The target is the arsenic resistance transcriptional regulator ArsR1 from Fundidesulfovibrio.

Target sequence: MKSFPSLFKALSDETRLRIVHLLADGELCVCDLTHALEMPQSTISRHLAHLKNAGLVSDRRHKTWAFYRLADDAPPLAREIVDTLTRHMKTVEPARKDLAALGKYRCCPDRNCEQPPKRGGRS

Starting nanobody, numbered sequentially along the chain: QVQLVESGGGLVQAGDSLRLSCAASGRSIFGYALGWFRQAPGKERERVASIGWSGVVTDYADSVKGRFTISRDNAKRTLYLQMNTLKPEDTAVYYCAAGRLTEPDYWGQGTQVTVSS

The two are predicted to dock like this:
Amino acid sequence: MKSFPSLFKALSDETRLRIVHLLADGELCVCDLTHALEMPQSTISRHLAHLKNAGLVSDRRHKTWAFYRLADDAPPLAREIVDTLTRHMKTVEPARKDLAALGKYRCCPDRNCEQPPKRGGRS
Amino acid sequence: QVQLVESGGGLVQAGDSLRLSCAASGRSIFGYALGWFRQAPGKERERVASIGWSGVVTDYADSVKGRFTISRDNAKRTLYLQMNTLKPEDTAVYYCAAGRLTEPDYWGQGTQVTVSS
């Protein structure tokens, strides 16, 4: 039971729910998320840190880019709750529009990225 | 960095069962939605089944509901498709895929399933 309140606290924020929803389909970098959510990079990074500390996401480095995904070792309850939430969110605003805005956009596609993510000076 | 390899296809008779496997190597795919797709000759590739990050939340094409079951085994890094009560119209190349399932980022090479009447 110790992790349940932490899980719900991490998911009790609209921005974090939208981030998790976008990550449900695969790995994204911070600038993909800033593009889809139309939010400052510093805001996205803070929420990713919350999700990582709650054990819901993990990151990896490629060159200067940080990529985030749903964590492989997340607890079974957390995984089931997130899957259920994201399935229902597909048809609910703003999550439906977030997926559309992301589309195929990737700031670091399979070809080499030209620039690292900008550091957020605003937010 | 993610490699997906399908296996378990073959020639079977209508009514038979097959179990497809998709082994993942390289970076883990278990932070992704996973799915099976198929492509019959002369047709577009279609989604057959998908499974969420939990391994519990699944979705199926109407044509396979009740007959096919998707599952995943995180310890073995393997995705499965159990295909029961196979029909000739199930004949296709079956692919496993990972990432955004409307346009998956990673694909396997495919395994042929042929169902004779």
């Amino acid at each position: 039971m110790k992790s349940f309140p932490s899980l719900f606290k991490a998911l009790s924020d609209e921005t974090r729910l939208r981030i998790v929803h976008l990550l449900a389909d695969g790995e994204l970098c911070v600038c993909d998320l800033t593009h889809a959510l139309e939010m400052p990079q510093s805001t996205i990074s803070r929420h990713l840190a919350h999700l990582k500390n709650a054990g819901l996401v993990s990151d990896r480095r490629h060159k200067t880019w940080a990529f985030y995904r749903l964590a492989d070792d997340a607890p079974p309850l957390a995984r089931e709750i997130v899957d259920t939430l994201t399935r229902h969110m597909k048809t609910v605003e703003p999550a439906r529009k977030d997926l559309a805005a992301l589309g195929k956009y990737r700031c670091c596609p399979d070809r080499n990225c030209e620039q690292p993510p900008k550091r957020g000076g605003r937010s | 960095q993610v490699q997906l390899v399908e296996s378990g296809g073959g020639l079977v008779q209508a009514g038979d069962s097959l179990r497809l496997s998709c082994a993942a190597s390289g970076r883990s795919i278990f932070g992704y939605a996973l799915g099976w797709f198929r492509q019959a000759p002369g047709k577009e590739r279609e989604r057959v089944a998908s499974i969420g990050w939990s391994g519990v939340v699944t979705d199926y094409a109407d044509s396979v509901k009740g007959r096919f079951t998707i599952s995943r085994d995180n310890a073995k890094r393997t995705l499965y498709l159990q295909m029961n009560t196979l029909k000739p119209e199930d004949t296709a190349v079956y692919y496993c895929a990972a990432g955004r399932l409307t346009e998956p980022d990673y694909w396997g090479q495919g395994t042929q399933v042929t169902v004779s009447s």

Every structure and outcome here comes from comparing computer predictions of the complex, and none is measured.

How does S28N/F30L alter the way the binder recognises the target? In the binder's CDR1 loop, S28 hydrogen-bonds to target R69 and D72, while F30 only grazes D72.

Result: Predicted recognition is about the same, so the starting design remains the current lead. The candidate has no reliable placement, leaving its new contacts unknown.

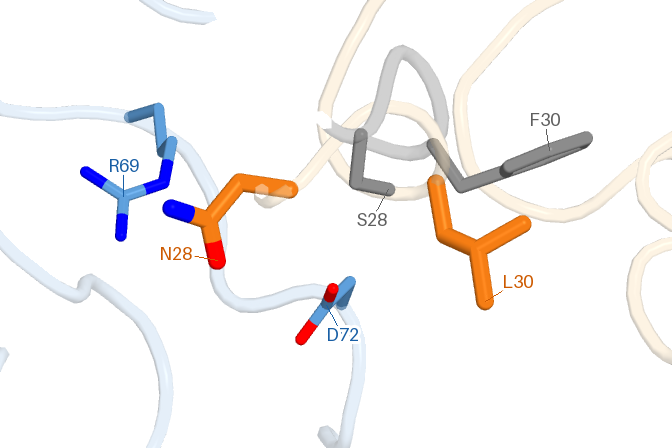
S28N/F30L beside target R69 and D72, with old side chains gray, new ones orange and target residues blue. Dashes in these pictures mark polar contacts in a single prediction; the discussion ignores those that don't recur across predictions.

On a budget that covers only improved binders, does Y32P/G52S qualify? Binder Y32 rests against target G26 and E27, and G52, in CDR2, hardly reaches target D83.

Result: It qualifies; predicted binding goes up, making this the current lead. The binder shifts, with P32 meeting target A24, D25, G26 and L70, and S52 hydrogen-bonding to target D83. Either proline's close fit or serine's added hydroxyl could explain the gain.

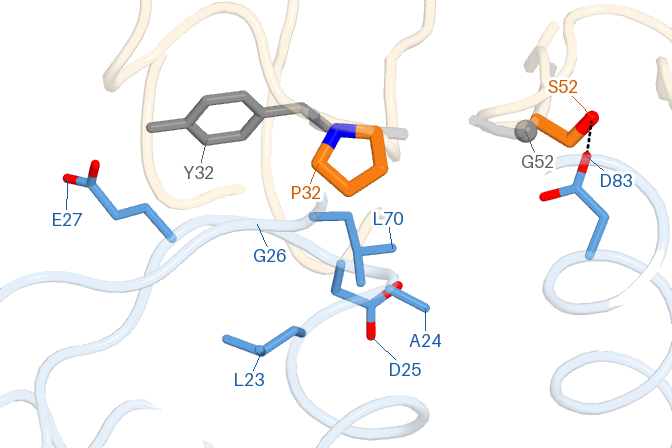
Y32P/G52S with target A24, D25, G26, E27, L70 and D83.

Is the interaction likely to be reinforced by P32Y/A33L? Binder P32 lies against target A24 to G26 and L70, and its neighbour A33 touches target D25.

Result: No, it is predicted to be undermined. No dependable binding arrangement emerges. Leucine may be too bulky beside target D25, though the loss of proline could also matter.

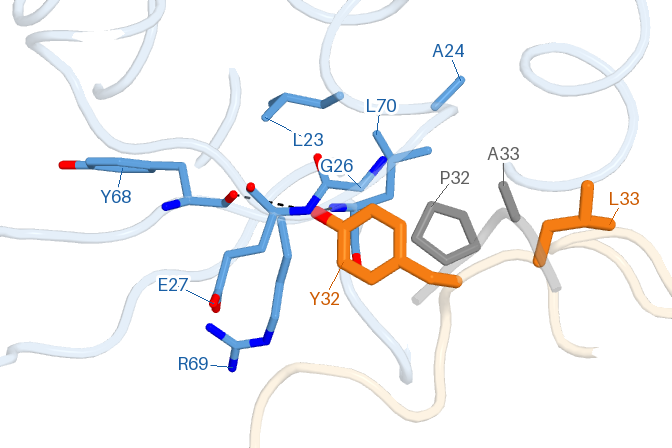
P32Y/A33L with target A24, G26, E27 and L70.

Does F30L/A33L reduce binding? In the current lead, F30 makes a backbone hydrogen bond to target R69, and A33 sits against target D25.

Result: Yes, predicted binding falls, and the binder's position is uncertain. Both candidates carrying L33 lose ground, which suggests that space there is tight.

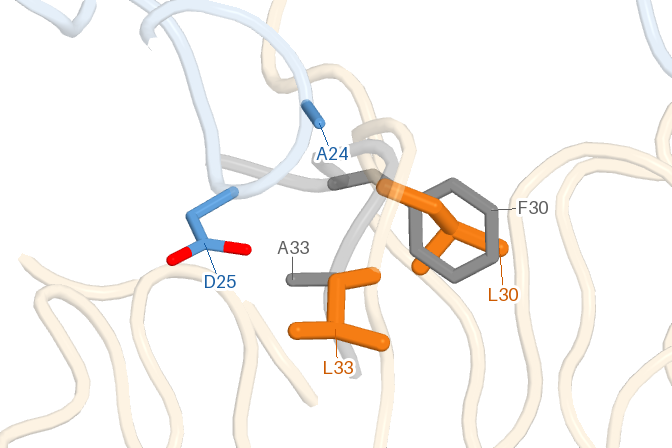
F30L/A33L with target A24 and D25.

What does R27Y/P104F do to recognition? Binder R27, in CDR1, forms a salt bridge with target D72 and a backbone hydrogen bond to target R69. P104, in CDR3, has no lasting contact.

Result: Predicted recognition worsens. Losing arginine's charge pairing is a plausible cost, but the modelled complex is too uncertain to confirm it.

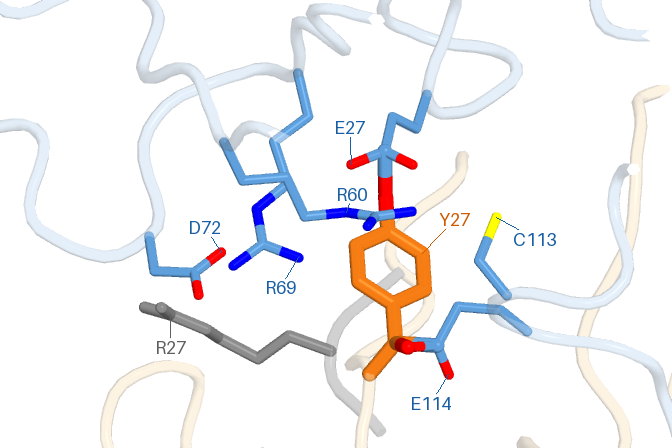
R27Y with target E27, R60, R69 and D72.

If only better binding earns a place, does F30L/P32Y qualify? Binder F30 holds target R69 through a backbone hydrogen bond, while P32 nestles against target A24 to G26 and L70.

Result: It does; predicted binding rises sharply, and this becomes the current lead. The binder shifts so that L30 lies against target R69 and D72, Y32 meets target G26 and E27, and G31 gains a backbone-to-backbone hydrogen bond with target G26.

Leucine and tyrosine may together seat CDR1 better. Each swap lost earlier when paired with A33L, a reminder that a losing pair can hide a useful change.

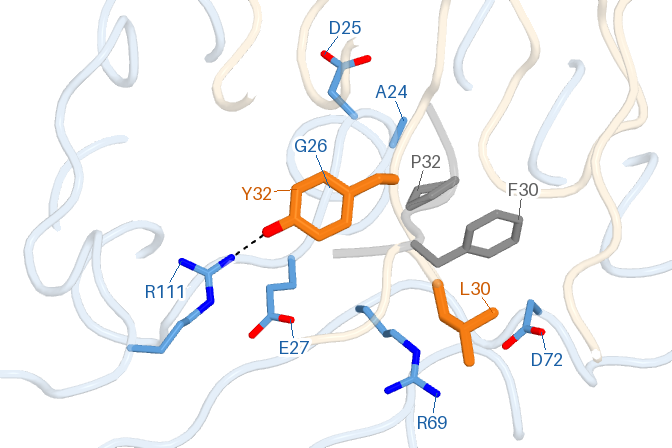
F30L/P32Y with target G26, E27, R69 and D72.

Is G31N/G99R likely to strengthen the interaction? Binder G31 makes that new bond with target G26, and G99, in CDR3, just brushes target D25.

Result: No, it is predicted to be much weaker, with no trustworthy placement. Glycine fits tight spaces and unusual backbone angles, so a side chain at either site may distort the fit.

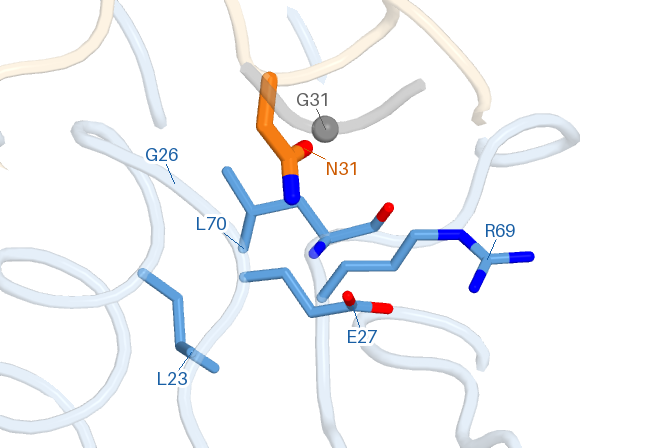
G31N with target G26, E27, R69 and L70.

Does L30F/G99L reduce binding? Binder L30 contacts target R69 and D72, while G99 lies at the fringe of target D25.

Result: Yes, predicted binding drops steeply, and the complex is poorly defined. A second loss involving binder position 99 hints at crowding, but the returning phenylalanine could equally be responsible.

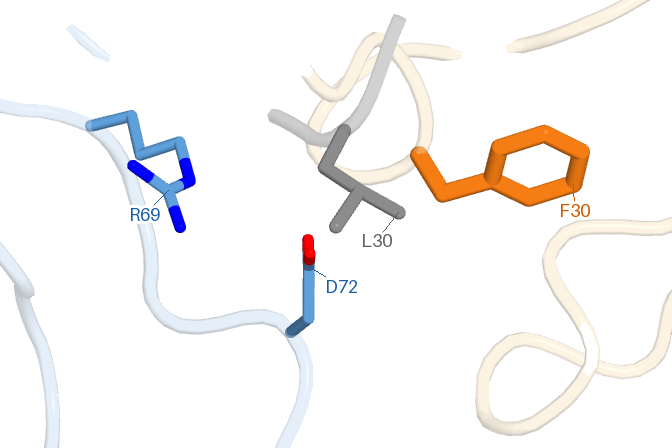
L30F with target R69 and D72.

How does G31P/G55A change recognition? Binder G31 bonds to the backbone of target G26, and G55, in CDR2, skims target D83.

Result: Predicted recognition is far worse, with no clear binding arrangement. Proline restricts the backbone and lacks an amide hydrogen, so it may disrupt the pairing with target G26. The alanine's share is unknown.

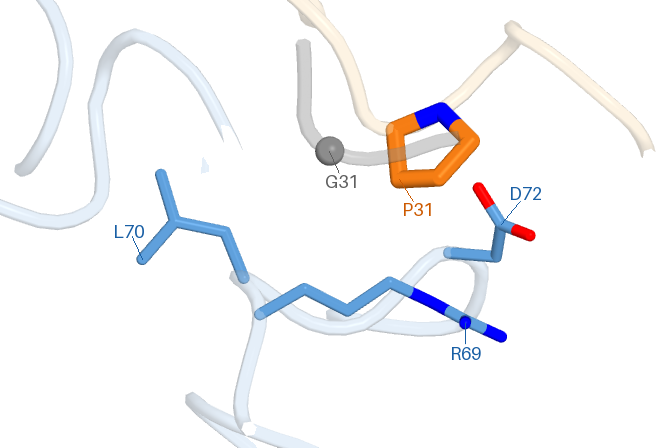
G31P with target R69, L70 and D72.

Does A33S/V56L merit a budget reserved for improvements? Binder A33 touches target D25 and shares a backbone hydrogen bond with it. V56, in CDR2, rests on target E80 and D83.

Result: It does; predicted binding goes up, and both swaps join the current lead. S33 keeps alanine's contacts and adds hydrogen bonds to target D25 and the backbone of A24. L56 now lies along target R79 and E80. Serine seems to supply polar contacts with little bulk, while leucine's longer reach may also help.

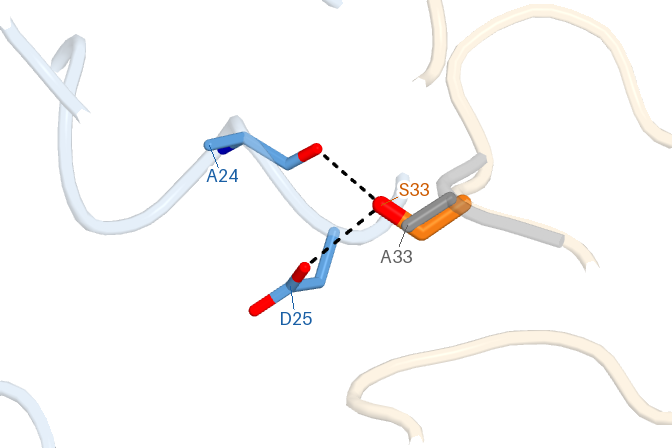
A33S with target A24 and D25.

Is the interaction likely to be reinforced by R27E/P104E? Binder R27 now presses against target R60 despite their shared positive charge, and P104 still has no stable partner.

Result: No, it is predicted to be badly undermined, and the binder cannot be placed reliably. Relieving charge repulsion sounds helpful, but two added glutamates may suit a site with so many acidic residues poorly.

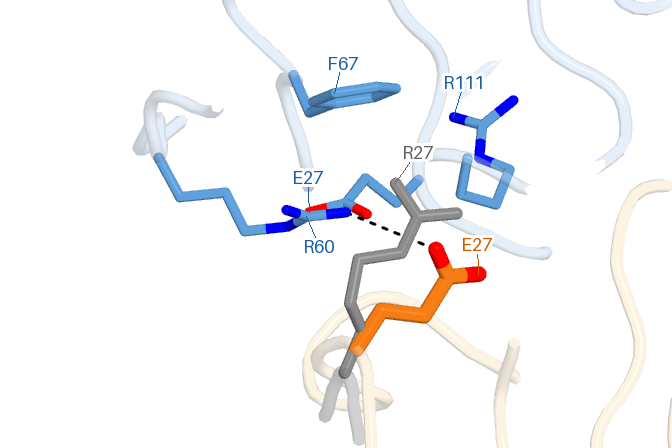
R27E with target E27, R60, F67 and R111.

Does S52K/E103D weaken binding? By now binder S52 only grazes target D83, while E103, in CDR3, leans on target K104.

Result: Yes, predicted binding is greatly reduced. D103 keeps the contact with target K104, and K52 gains a salt bridge to target D25 but approaches the target's positive K90. The binder shifts, losing the G31 bond to target G26, the S33 bond to target A24 and the L30 contact with target R69. Those losses probably outweigh the salt bridge and new hydrogen bonds from binder S28.

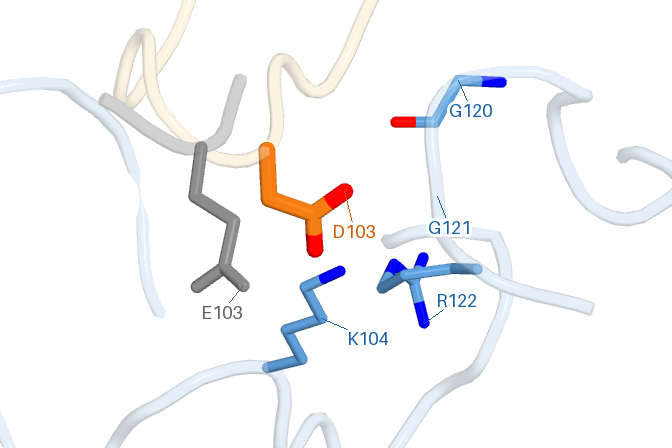
E103D with target K104.

How does L30W/S33T affect recognition? Binder L30 fits against target R69 and D72, and S33 hydrogen-bonds to target A24 and D25.

Result: Predicted recognition worsens greatly, and the new contacts are uncertain. Tryptophan is much larger than leucine, and threonine adds a methyl beside the hydroxyl, so either could crowd CDR1.

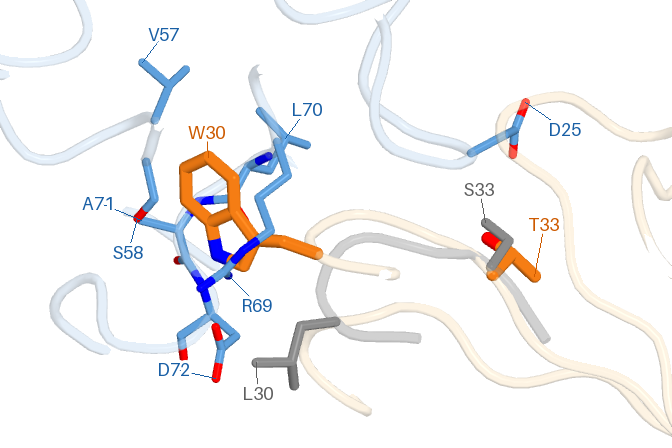
L30W/S33T laid onto the earlier design's pose, with target D25, R69 and D72.

With room only for gains in binding, does L30F/L56V qualify? Binder L30 touches target R69 and D72, and L56 touches target R79 and E80.

Result: It doesn't; predicted binding goes far down. F30 retains only target D72, and V56 only target E80. Each position loses contact with an arginine, suggesting that leucine fits better against those long side chains.

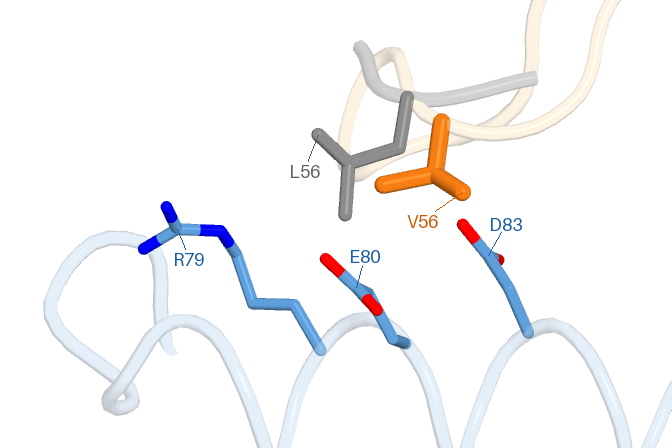
L56V with target R79, E80 and D83.

Is L30F/S33A likely to reinforce the interaction? It replaces the binder leucine beside target R69 and D72, and the serine bonded to target A24 and D25.

Result: No, the prediction is a large loss, without a settled placement. Alanine lacks serine's hydroxyl, which may cost hydrogen bonds. Every return to F30 has also fared badly, though always alongside another swap.

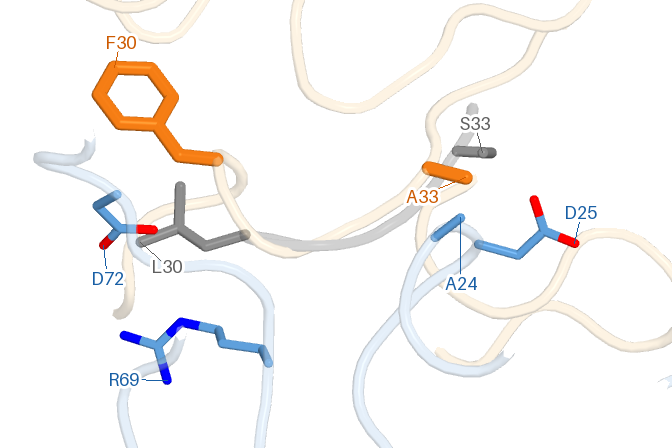
L30F/S33A with target A24, D25, R69 and D72.

Does Y32H/Y106D reduce binding? Binder Y32 covers target G26 and E27, and Y106, in CDR3, lies against target R111.

Result: Yes, predicted binding falls a long way. H32 keeps the same neighbours, but D106 scarcely reaches target R111. A broad aromatic ring may serve that arginine better than a short acid, although the smaller histidine could contribute to the loss.

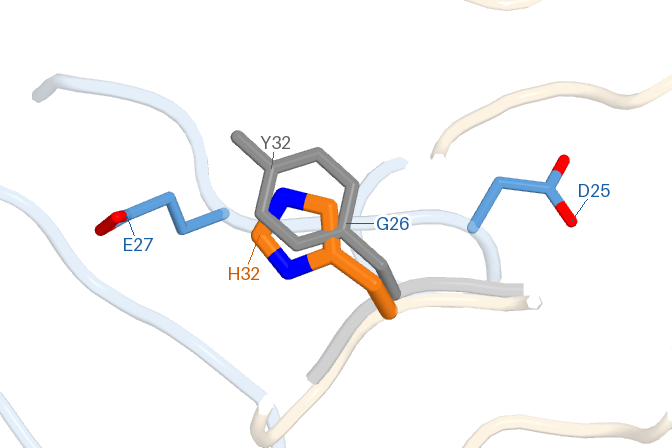
Y32H with target D25, G26 and E27.

How does E103L/D105S alter recognition? Binder E103 contacts target K104, and D105 forms a salt bridge with target R106.

Result: Predicted recognition is much worse. L103 still touches target K104, but S105 loses the salt bridge and only brushes target N112. Binder Y32 gains a hydrogen bond to target E27, while binder R100 now sits near target R106. Removing both acids probably leaves CDR3 poorly matched to this positive patch.

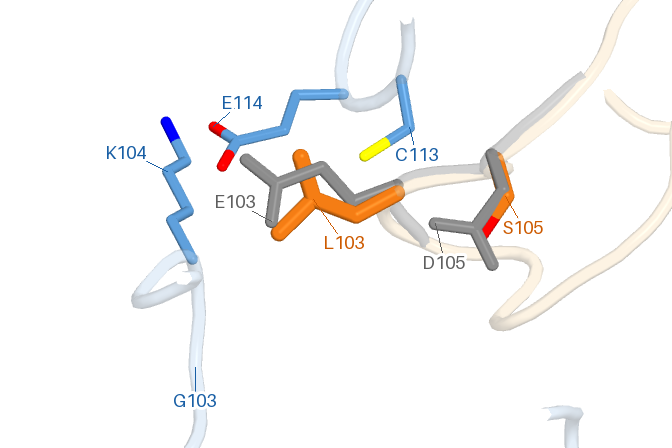
E103L/D105S with target G103, K104, C113 and E114, the old binder laid onto the new pose.

The best design overall carries F30L/A33S/G52S/V56L, with Y32 restored. It is predicted to bind far better than the start, and its interface is modelled with confidence.

Final sequence: QVQLVESGGGLVQAGDSLRLSCAASGRSILGYSLGWFRQAPGKERERVASISWSGLVTDYADSVKGRFTISRDNAKRTLYLQMNTLKPEDTAVYYCAAGRLTEPDYWGQGTQVTVSS

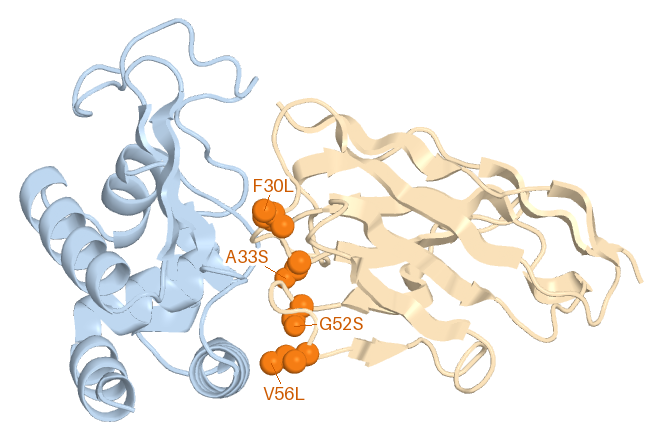
The whole final complex, with the target pale blue, the binder pale orange and side chains that differ from the start as orange spheres.

What does this target want from a binder? Swaps came in pairs, so individual preferences are inferred. In CDR1, the predictions favor leucine at 30 against target R69 and D72, followed by glycine at 31, tyrosine at 32 and a small, hydrogen-bonding serine at 33, which together grip target A24 to E27.

In CDR2, they favor a small serine at 52 and leucine at 56. Binder W53, S54 and V57 were never varied, but all contact target D83, and the tryptophan also spreads across target L70 to D72, R79 and V82. In CDR3, the favored pattern is acids at 103 and 105 facing target K104 and R106, with tyrosine at 106 against target R111.

The predictions argue against extra bulk at binder positions 30, 33 and 52, replacing the glycines at 31 and 99, and stripping CDR3 of its acids. Changing R27 and P104 together also fares poorly. Above all, they favor keeping CDR1 seated on the target's backbone, even over gaining a new salt bridge.